The target is an RNA-binding protein from Actinomycetes.

Target sequence: MNDYSWPAHGDRLAERAAQCWPDTLSTLPIGSRVTGEVIGRRRFGVFVRINEAPGAMGLAELTSMPRDATLPAVGTAVQGTVIEHAAHNHQVRLRLLPR

Starting binder sequence: MSFYERIIEEVKKKYNVPKDKKMEVLGVAGAGIGEVDVSVKTEEGEEHYSLPPEEMEEIVDKWLASQ

In silico complex, binder last:
Amino acid sequence: MNDYSWPAHGDRLAERAAQCWPDTLSTLPIGSRVTGEVIGRRRFGVFVRINEAPGAMGLAELTSMPRDATLPAVGTAVQGTVIEHAAHNHQVRLRLLPR
Amino acid sequence: MSFYERIIEEVKKKYNVPKDKKMEVLGVAGAGIGEVDVSVKTEEGEEHYSLPPEEMEEIVDKWLASQ
């Protein structure tokens, strides 16, 4: 329930996110609705594999969660919208929808 | 105190940023390789600071305790 982990093979995922960044920008414009799976969970947020762009690294911050919600566990299926492209580290920021 | 205000306070302490410098957190991102990246907007543009995960986790803990 309070298990926290970085995404498995996070360094390889980060490399792939950088390599795929141009495709990610075209595939996932801000406002896009996405589906995915939580692949890592930290106190500050969750990392999400995005079905619509499997090379991308999604991140949903703790403060983007619904009030009173807890961060979803690794393995949880989620839906969200793209709220930001973090070009500095090639991450797609998401706002997760309520379960 | 808000989560982002706590982050700014820690960034200012760690990097010796003047207390009166205007900073607005744009976001917090995990690198997936052991660092937390804090992106801020300042009068000079967008700046990025790094915090160890342990420090970010303390900030989260303090913020949650204050809710």

All structures and outcomes here are predictions from a model, and none has been checked by experiment.

The first design makes two replacements in the binder, G to D at position 27 and D to G at position 37, and comes out behind in the prediction. In the starting binder, G27 on the first strand just reaches target E61 and R93, while D37 on the second strand rests against target H88. The variant cannot be placed on the target with confidence, so its contacts are unknown. An acid close to target E61 could be repelled, and glycine could loosen the second strand. The starting binder remains the template, meaning the best design so far, on which the next is built.

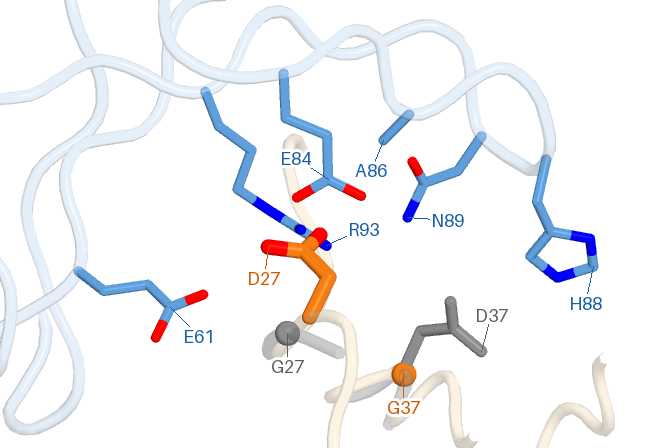
G to D at position 27 and D to G at position 37, overlaid on the template's pose, with old side chains gray, new ones orange, and target residues, including E61, H88 and R93, blue. Throughout, dashed lines are the polar contacts of just the one model drawn; only those that persist from model to model count as bonds in the text.

Replacing G to Y at position 30 together with E to K at position 35 is predicted to boost binding greatly. G30, on the first strand, offers only a backbone hydrogen bond to target Q91. Y30 keeps that bond, adds another to target N89, and packs against target W6, G10, A14, F47 and M57. It also hydrogen bonds to the side chain and backbone of target D11. Nearby, binder V28 and A29 gain contacts of their own. Position 35, on the second strand, only grazes target W6 with either residue. An aromatic ring filling a largely nonpolar pocket is a plausible explanation, although the effects of the two replacements are not separated. Both enter the template.

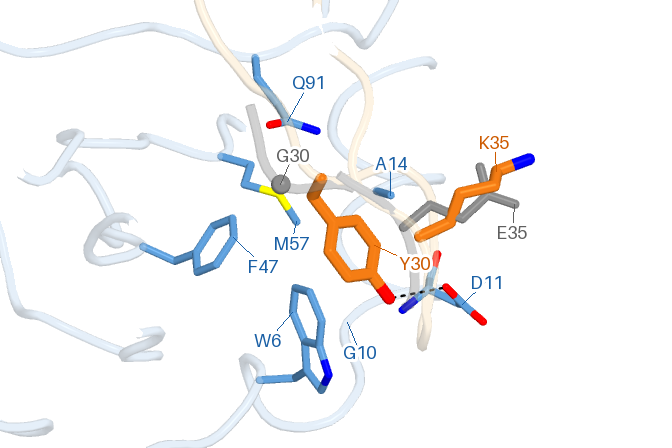
G to Y at position 30 and E to K at position 35, with target W6, G10, D11, A14, F47, M57 and Q91.

With V to L at position 28, the next design outperforms the template in silico. Both side chains lie against target F44 and E61, and both residues use the backbone of the first strand to hydrogen bond to target E61 and R93. Since the partners are unchanged, the gain may come from the longer leucine fitting more snugly beside the target's aromatic ring. L28 is carried forward.

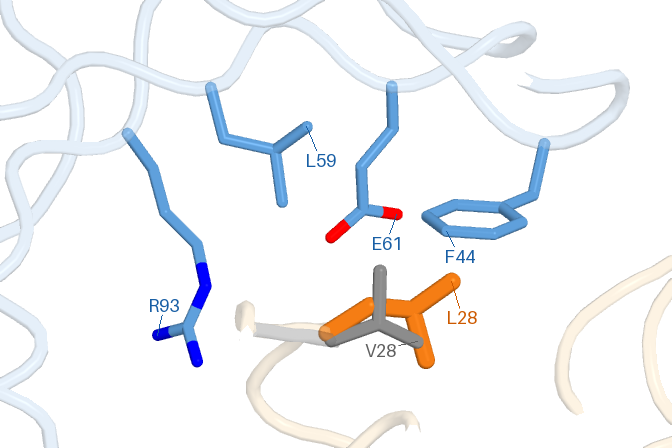
V to L at position 28, beside target F44, L59, E61 and R93.

After G to N at position 27, predicted binding is much weaker. The template's G27 makes a backbone hydrogen bond to target R93, whereas the asparagine variant has no reliable bound arrangement. The strand probably runs so close to the target here that a side chain is hard to accommodate without disturbing the backbone. Glycine stays.

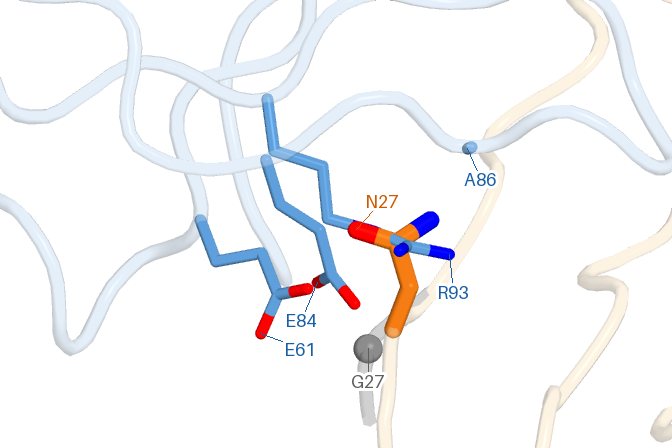
G to N at position 27, overlaid on the template's pose near target E61, E84, A86 and R93.

A design with H to Y at position 48 comes out about level in the prediction. On the binder's third strand, either ring leans against target H88. Elsewhere, binder S39 gains a hydrogen bond to target R93, while G27 loses its bond to that arginine and I33 loses contact with target W6. One ring appears to serve as well as the other, and the template keeps H48.

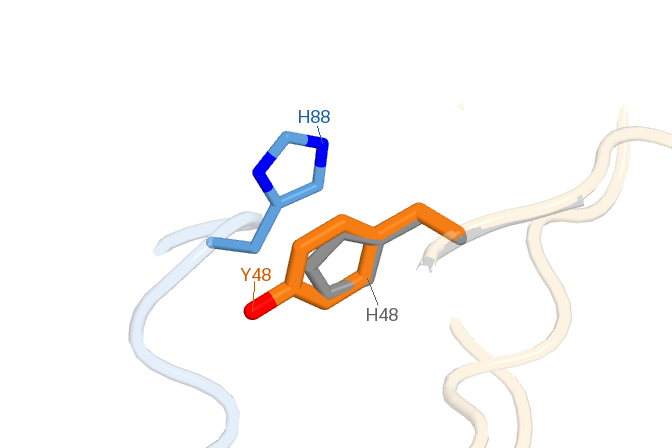
H to Y at position 48, next to target H88.

Combining D to A at position 37 with E to P at position 57 is predicted to diminish binding sharply. In the current template, D37 hydrogen bonds to target N89, which alanine hardly reaches. E57, in the second helix, forms a salt bridge with target R42 and packs against target R43; proline retains only the packing. Proline also lacks the amide hydrogen that a helix uses for its internal bonds. Lost polar contacts and a strained helix could each contribute, and neither replacement is kept.

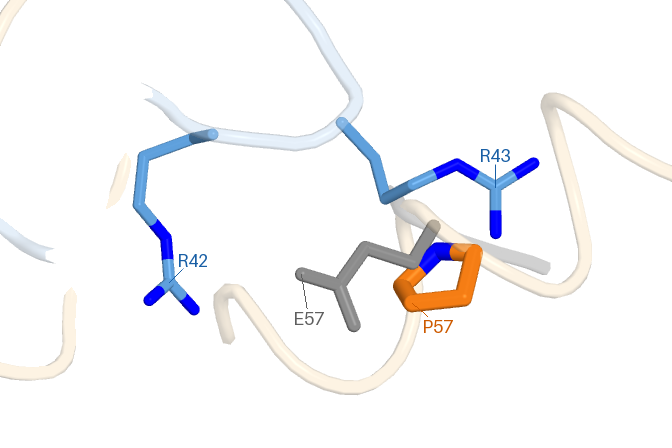
E to P at position 57, with target R42 and R43.

The design carrying G to A at position 32 and H to L at position 48 falls far behind in the prediction. In the template, G32 on the first strand lightly brushes target W6 and D11, and H48 meets target H88. The model finds no dependable placement for the variant. Even a methyl group might crowd position 32, or leucine might be a poor substitute for a flat ring at 48, but the cause is unresolved. The template is unchanged.

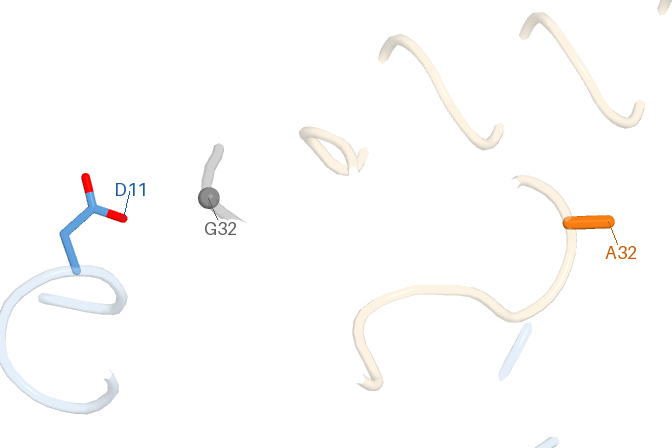
G to A at position 32, overlaid on the template's pose near target D11.

Next come L to H at position 28 and S to N at position 39, and this design badly underperforms in silico. L28 normally packs against target F44 and E61, while S39 on the second strand sits at the fringe of target N89 and R93. The variant's position on the target is too uncertain to assign contacts. Burying a polar histidine where leucine meets a phenyl ring could be costly, though the larger residue at 39 may also interfere. Both replacements are set aside.

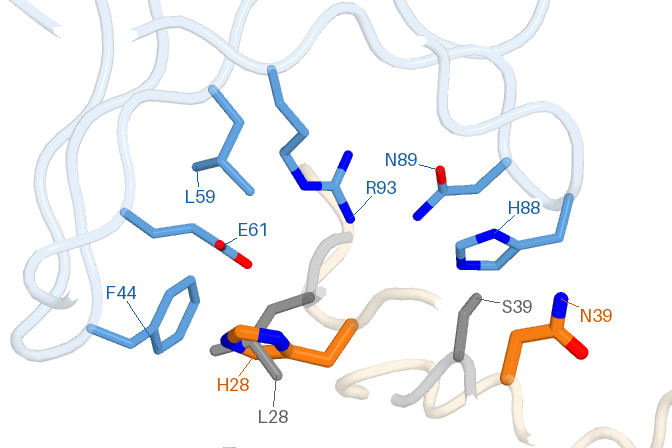
L to H at position 28 and S to N at position 39, among target F44, L59, E61, H88, N89 and R93.

Pairing Y to N at position 4 with A to Y at position 29 makes predicted binding far weaker. Y4, in the first helix, both packs against and hydrogen bonds to target E61, and A29 on the first strand touches target N89. No trustworthy complex emerges after the replacements. Asparagine may be too short to do the work of Y4, and tyrosine may be too bulky for the space A29 occupies. The template retains both original residues.

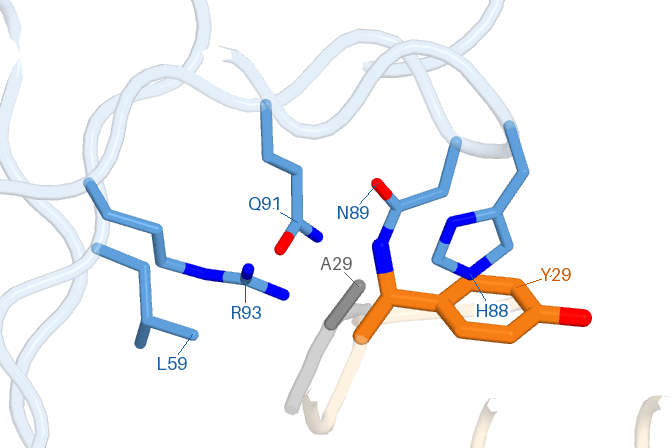
A to Y at position 29, with target L59, H88, N89, Q91 and R93.

Two replacements in the second helix, P to V at position 53 and W to Y at position 63, put the next design ahead in the prediction. P53 contacts target W6, whereas V53 reaches both W6 and F44. Y63 lies against target L62 and T63, just as tryptophan does. In addition, binder F3 and L64 now meet target L62, and binder V60 meets target R43. Broader nonpolar packing along the helices probably accounts for the gain, though it cannot be assigned to either replacement alone. This design becomes the template.

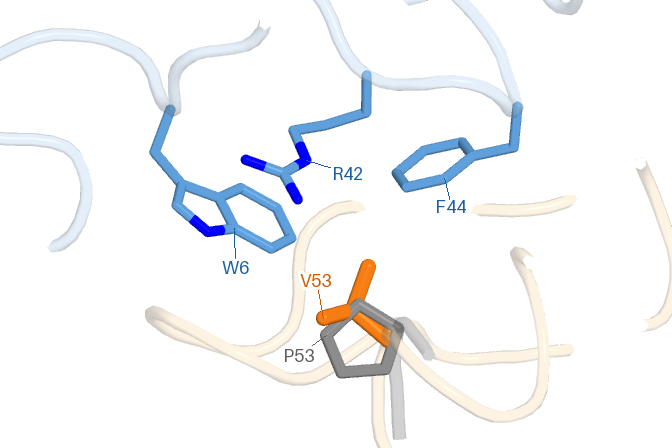
P to V at position 53, beside target W6, R42 and F44.

On its own, G to K at position 27 is predicted to diminish binding. Lysine packs against target E84, A86 and R93 and forms a salt bridge with E84. However, the backbone hydrogen bonds from binder positions 27 and 28 to target R93 disappear. Binder D37 also trades its hydrogen bond to target N89 for simple contact, and F3 leaves target L62. An attractive new charge pair apparently fails to repay the disturbance around it, so glycine is retained.

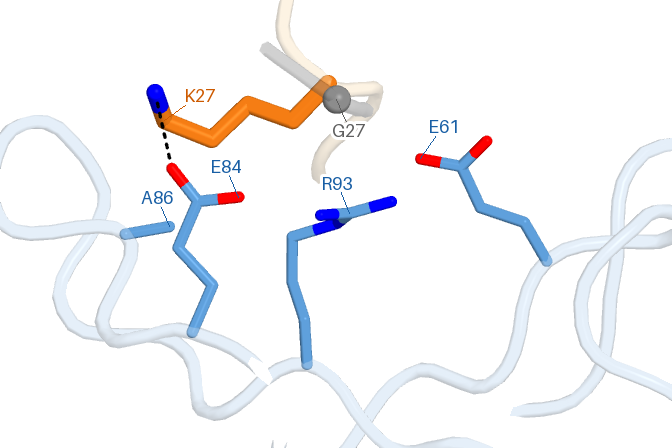
G to K at position 27, with target E61, E84, A86 and R93.

With I to F at position 33 and Y to R at position 63, the design underperforms in silico by a wide margin. The loop residue I33 packs against target W6, but F33 merely skims target D11. Likewise, Y63 rests on target L62 and T63, while R63 makes only glancing contact with target L62 and R67, the latter of like charge. Binder F3 and L64 lose their hold on target L62 as well. New hydrogen bonds, from binder Y4 to target T63 and from binder E57 to the backbone of target R43, seem insufficient to offset the lost packing. Neither replacement is adopted.

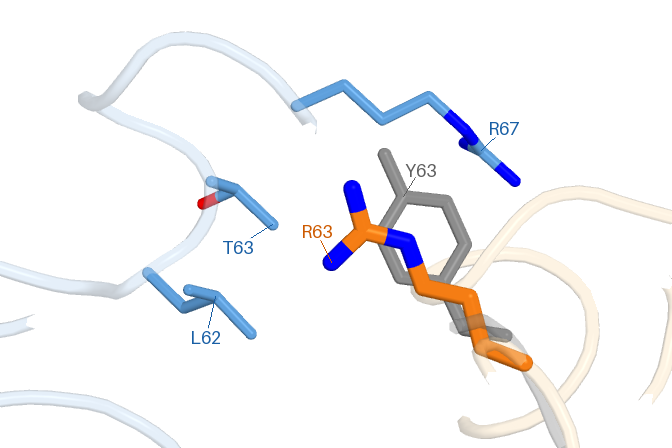
Y to R at position 63, near target L62, T63 and R67.

Predicted binding is essentially unchanged by H to D at position 48. Aspartate preserves the contact with target H88 and adds a hydrogen bond to it. Binder E46 also reaches that histidine, and S39 bonds to target R93. These additions bring no clear advantage, perhaps because polar groups give up bonds to water in order to form them. H48 remains in the template.

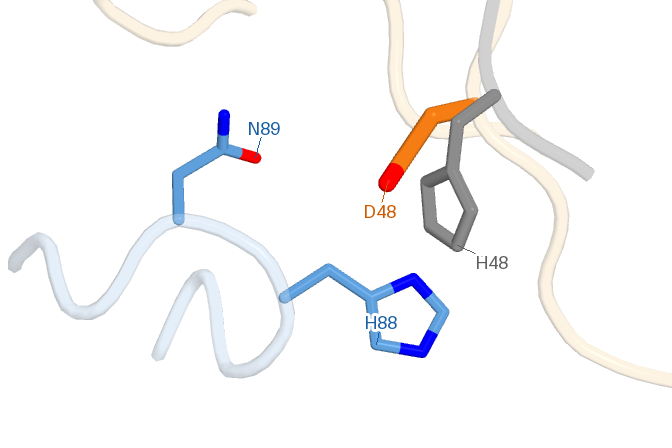
H to D at position 48, with target H88 and N89.

The design with Y to R at position 4 and L to V at position 28 comes out behind in the prediction. R4 forms a salt bridge with target E61 in place of tyrosine's hydrogen bond and packing. V28 has the same partners as leucine, but binder F3 and L64 both lose contact with target L62. The earlier single replacement favors leucine over valine at 28, so the reversal probably contributes, while the effect of arginine itself is uncertain. The template keeps Y4 and L28.

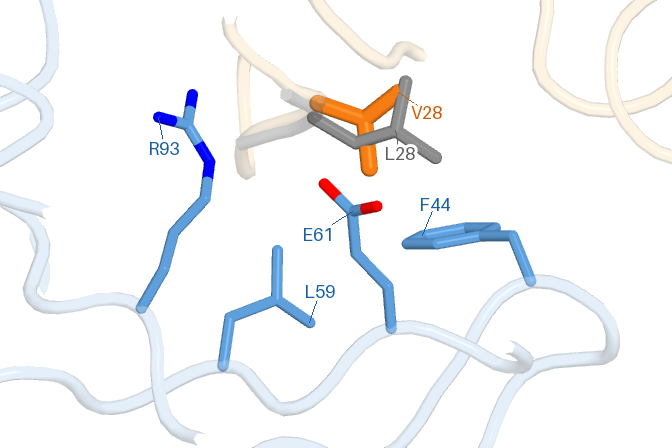
L to V at position 28, beside target F44, L59, E61 and R93.

Made again on the present template, H to Y at position 48 leaves predicted binding about the same. Tyrosine takes over histidine's contact with target H88, and binder S39 again gains a hydrogen bond to target R93, this time without losses elsewhere. That bond appears to be worth little, and the replacement is not carried forward.

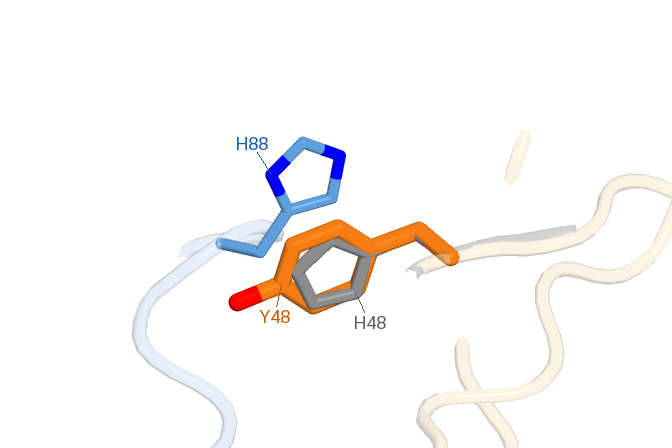
H to Y at position 48, shown with target H88.

When G to N at position 32 accompanies V to F at position 60, predicted binding is much weaker. G32 has only marginal contact with target W6 and D11, while V60 in the second helix nestles among target R43, F44 and L62. The model cannot settle on how the variant binds. Phenylalanine may overfill the space that valine occupies. Alternatively, position 32 may need the small size or backbone freedom of glycine, since both designs that alter it fare poorly, although each also carries another replacement. The template stands.

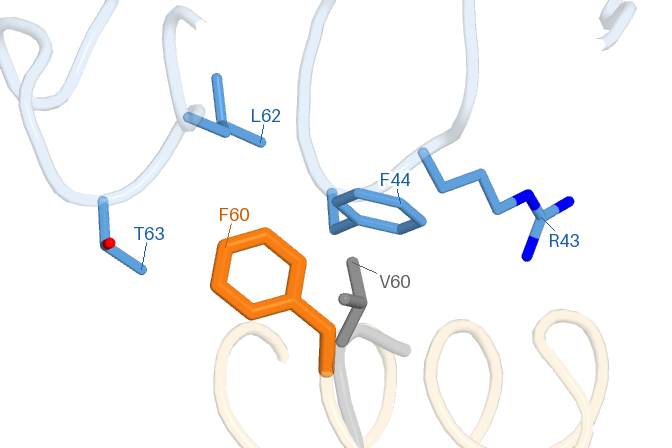
V to F at position 60, among target R43, F44, L62 and T63.

A design with Y to F at position 30 performs on a par with the template in silico. Removing the hydroxyl eliminates tyrosine's hydrogen bonds to target D11, but the ring still packs against target W6, G10, D11, A14, F47 and M57. The backbone bond to target Q91 persists, another forms to target N89, and the backbone of binder I33 now bonds to target D11. This suggests that the ring matters more than the hydroxyl, or that the new bonds compensate for its loss. Y30 is retained.

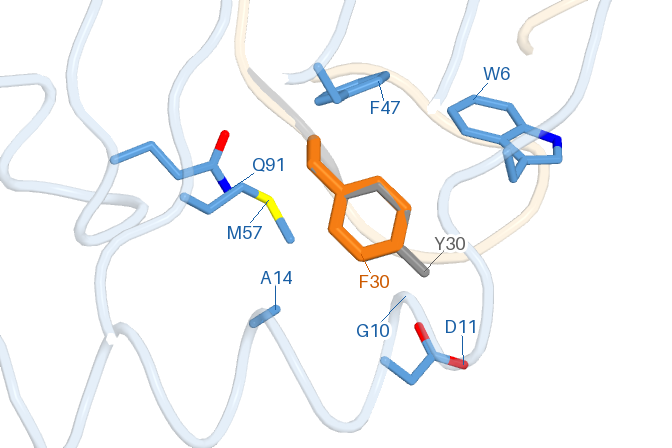
Y to F at position 30, with target W6, G10, D11, A14, F47, M57 and Q91.

The best design overall combines V to L at position 28, G to Y at position 30, E to K at position 35, P to V at position 53 and W to Y at position 63. It comes out far ahead of the starting binder in the prediction, and its interface is modelled with confidence.

Final binder sequence: MSFYERIIEEVKKKYNVPKDKKMEVLGLAYAGIGKVDVSVKTEEGEEHYSLPVEEMEEIVDKYLASQ

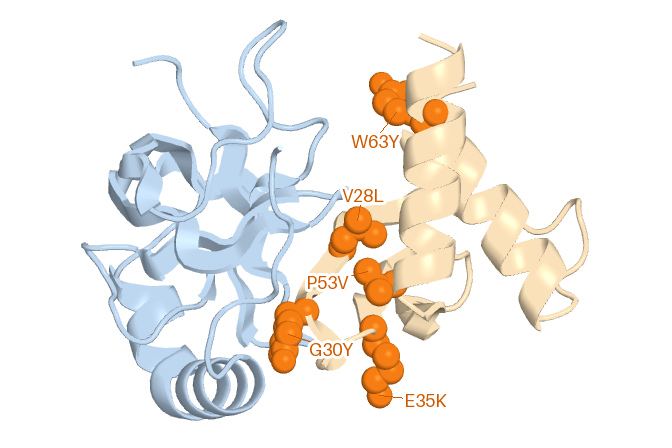
The whole final complex, with the target pale blue, the binder pale orange, and side chains that differ from the start as orange spheres.

Against this target, the predictions favor a binder whose first strand lies close enough to make backbone hydrogen bonds to target E61, Q91 and R93. Along that strand they favor glycine at 27, leucine at 28 against target F44, and an aromatic ring at 30 in the pocket lined by target W6, F47 and M57. Tyrosine and phenylalanine serve about equally there. The small residues A29 and G32 are sensible to preserve, although the evidence for them comes only from paired replacements.

Around the strand, the favored design covers target W6, F44 and L62 with nonpolar and aromatic side chains, including binder F3, I33, V53, V60, Y63 and L64. Polar contacts complete the interface: binder Y4 bonds to target E61, D37 bonds to target N89, and the acids E57 and D61 face the target's R42 and R43. Position 48 is more forgiving, accepting histidine, tyrosine or aspartate with little change.

The predictions argue most directly against adding a side chain at 27, even one that gains a salt bridge. The paired replacements also counsel against histidine at 28, bulky rings at 29, 33 or 60, proline at 57, arginine at 63, and giving up Y4 or D37. Overall, they favor well-fitted nonpolar packing and an undisturbed strand over additional polar contacts.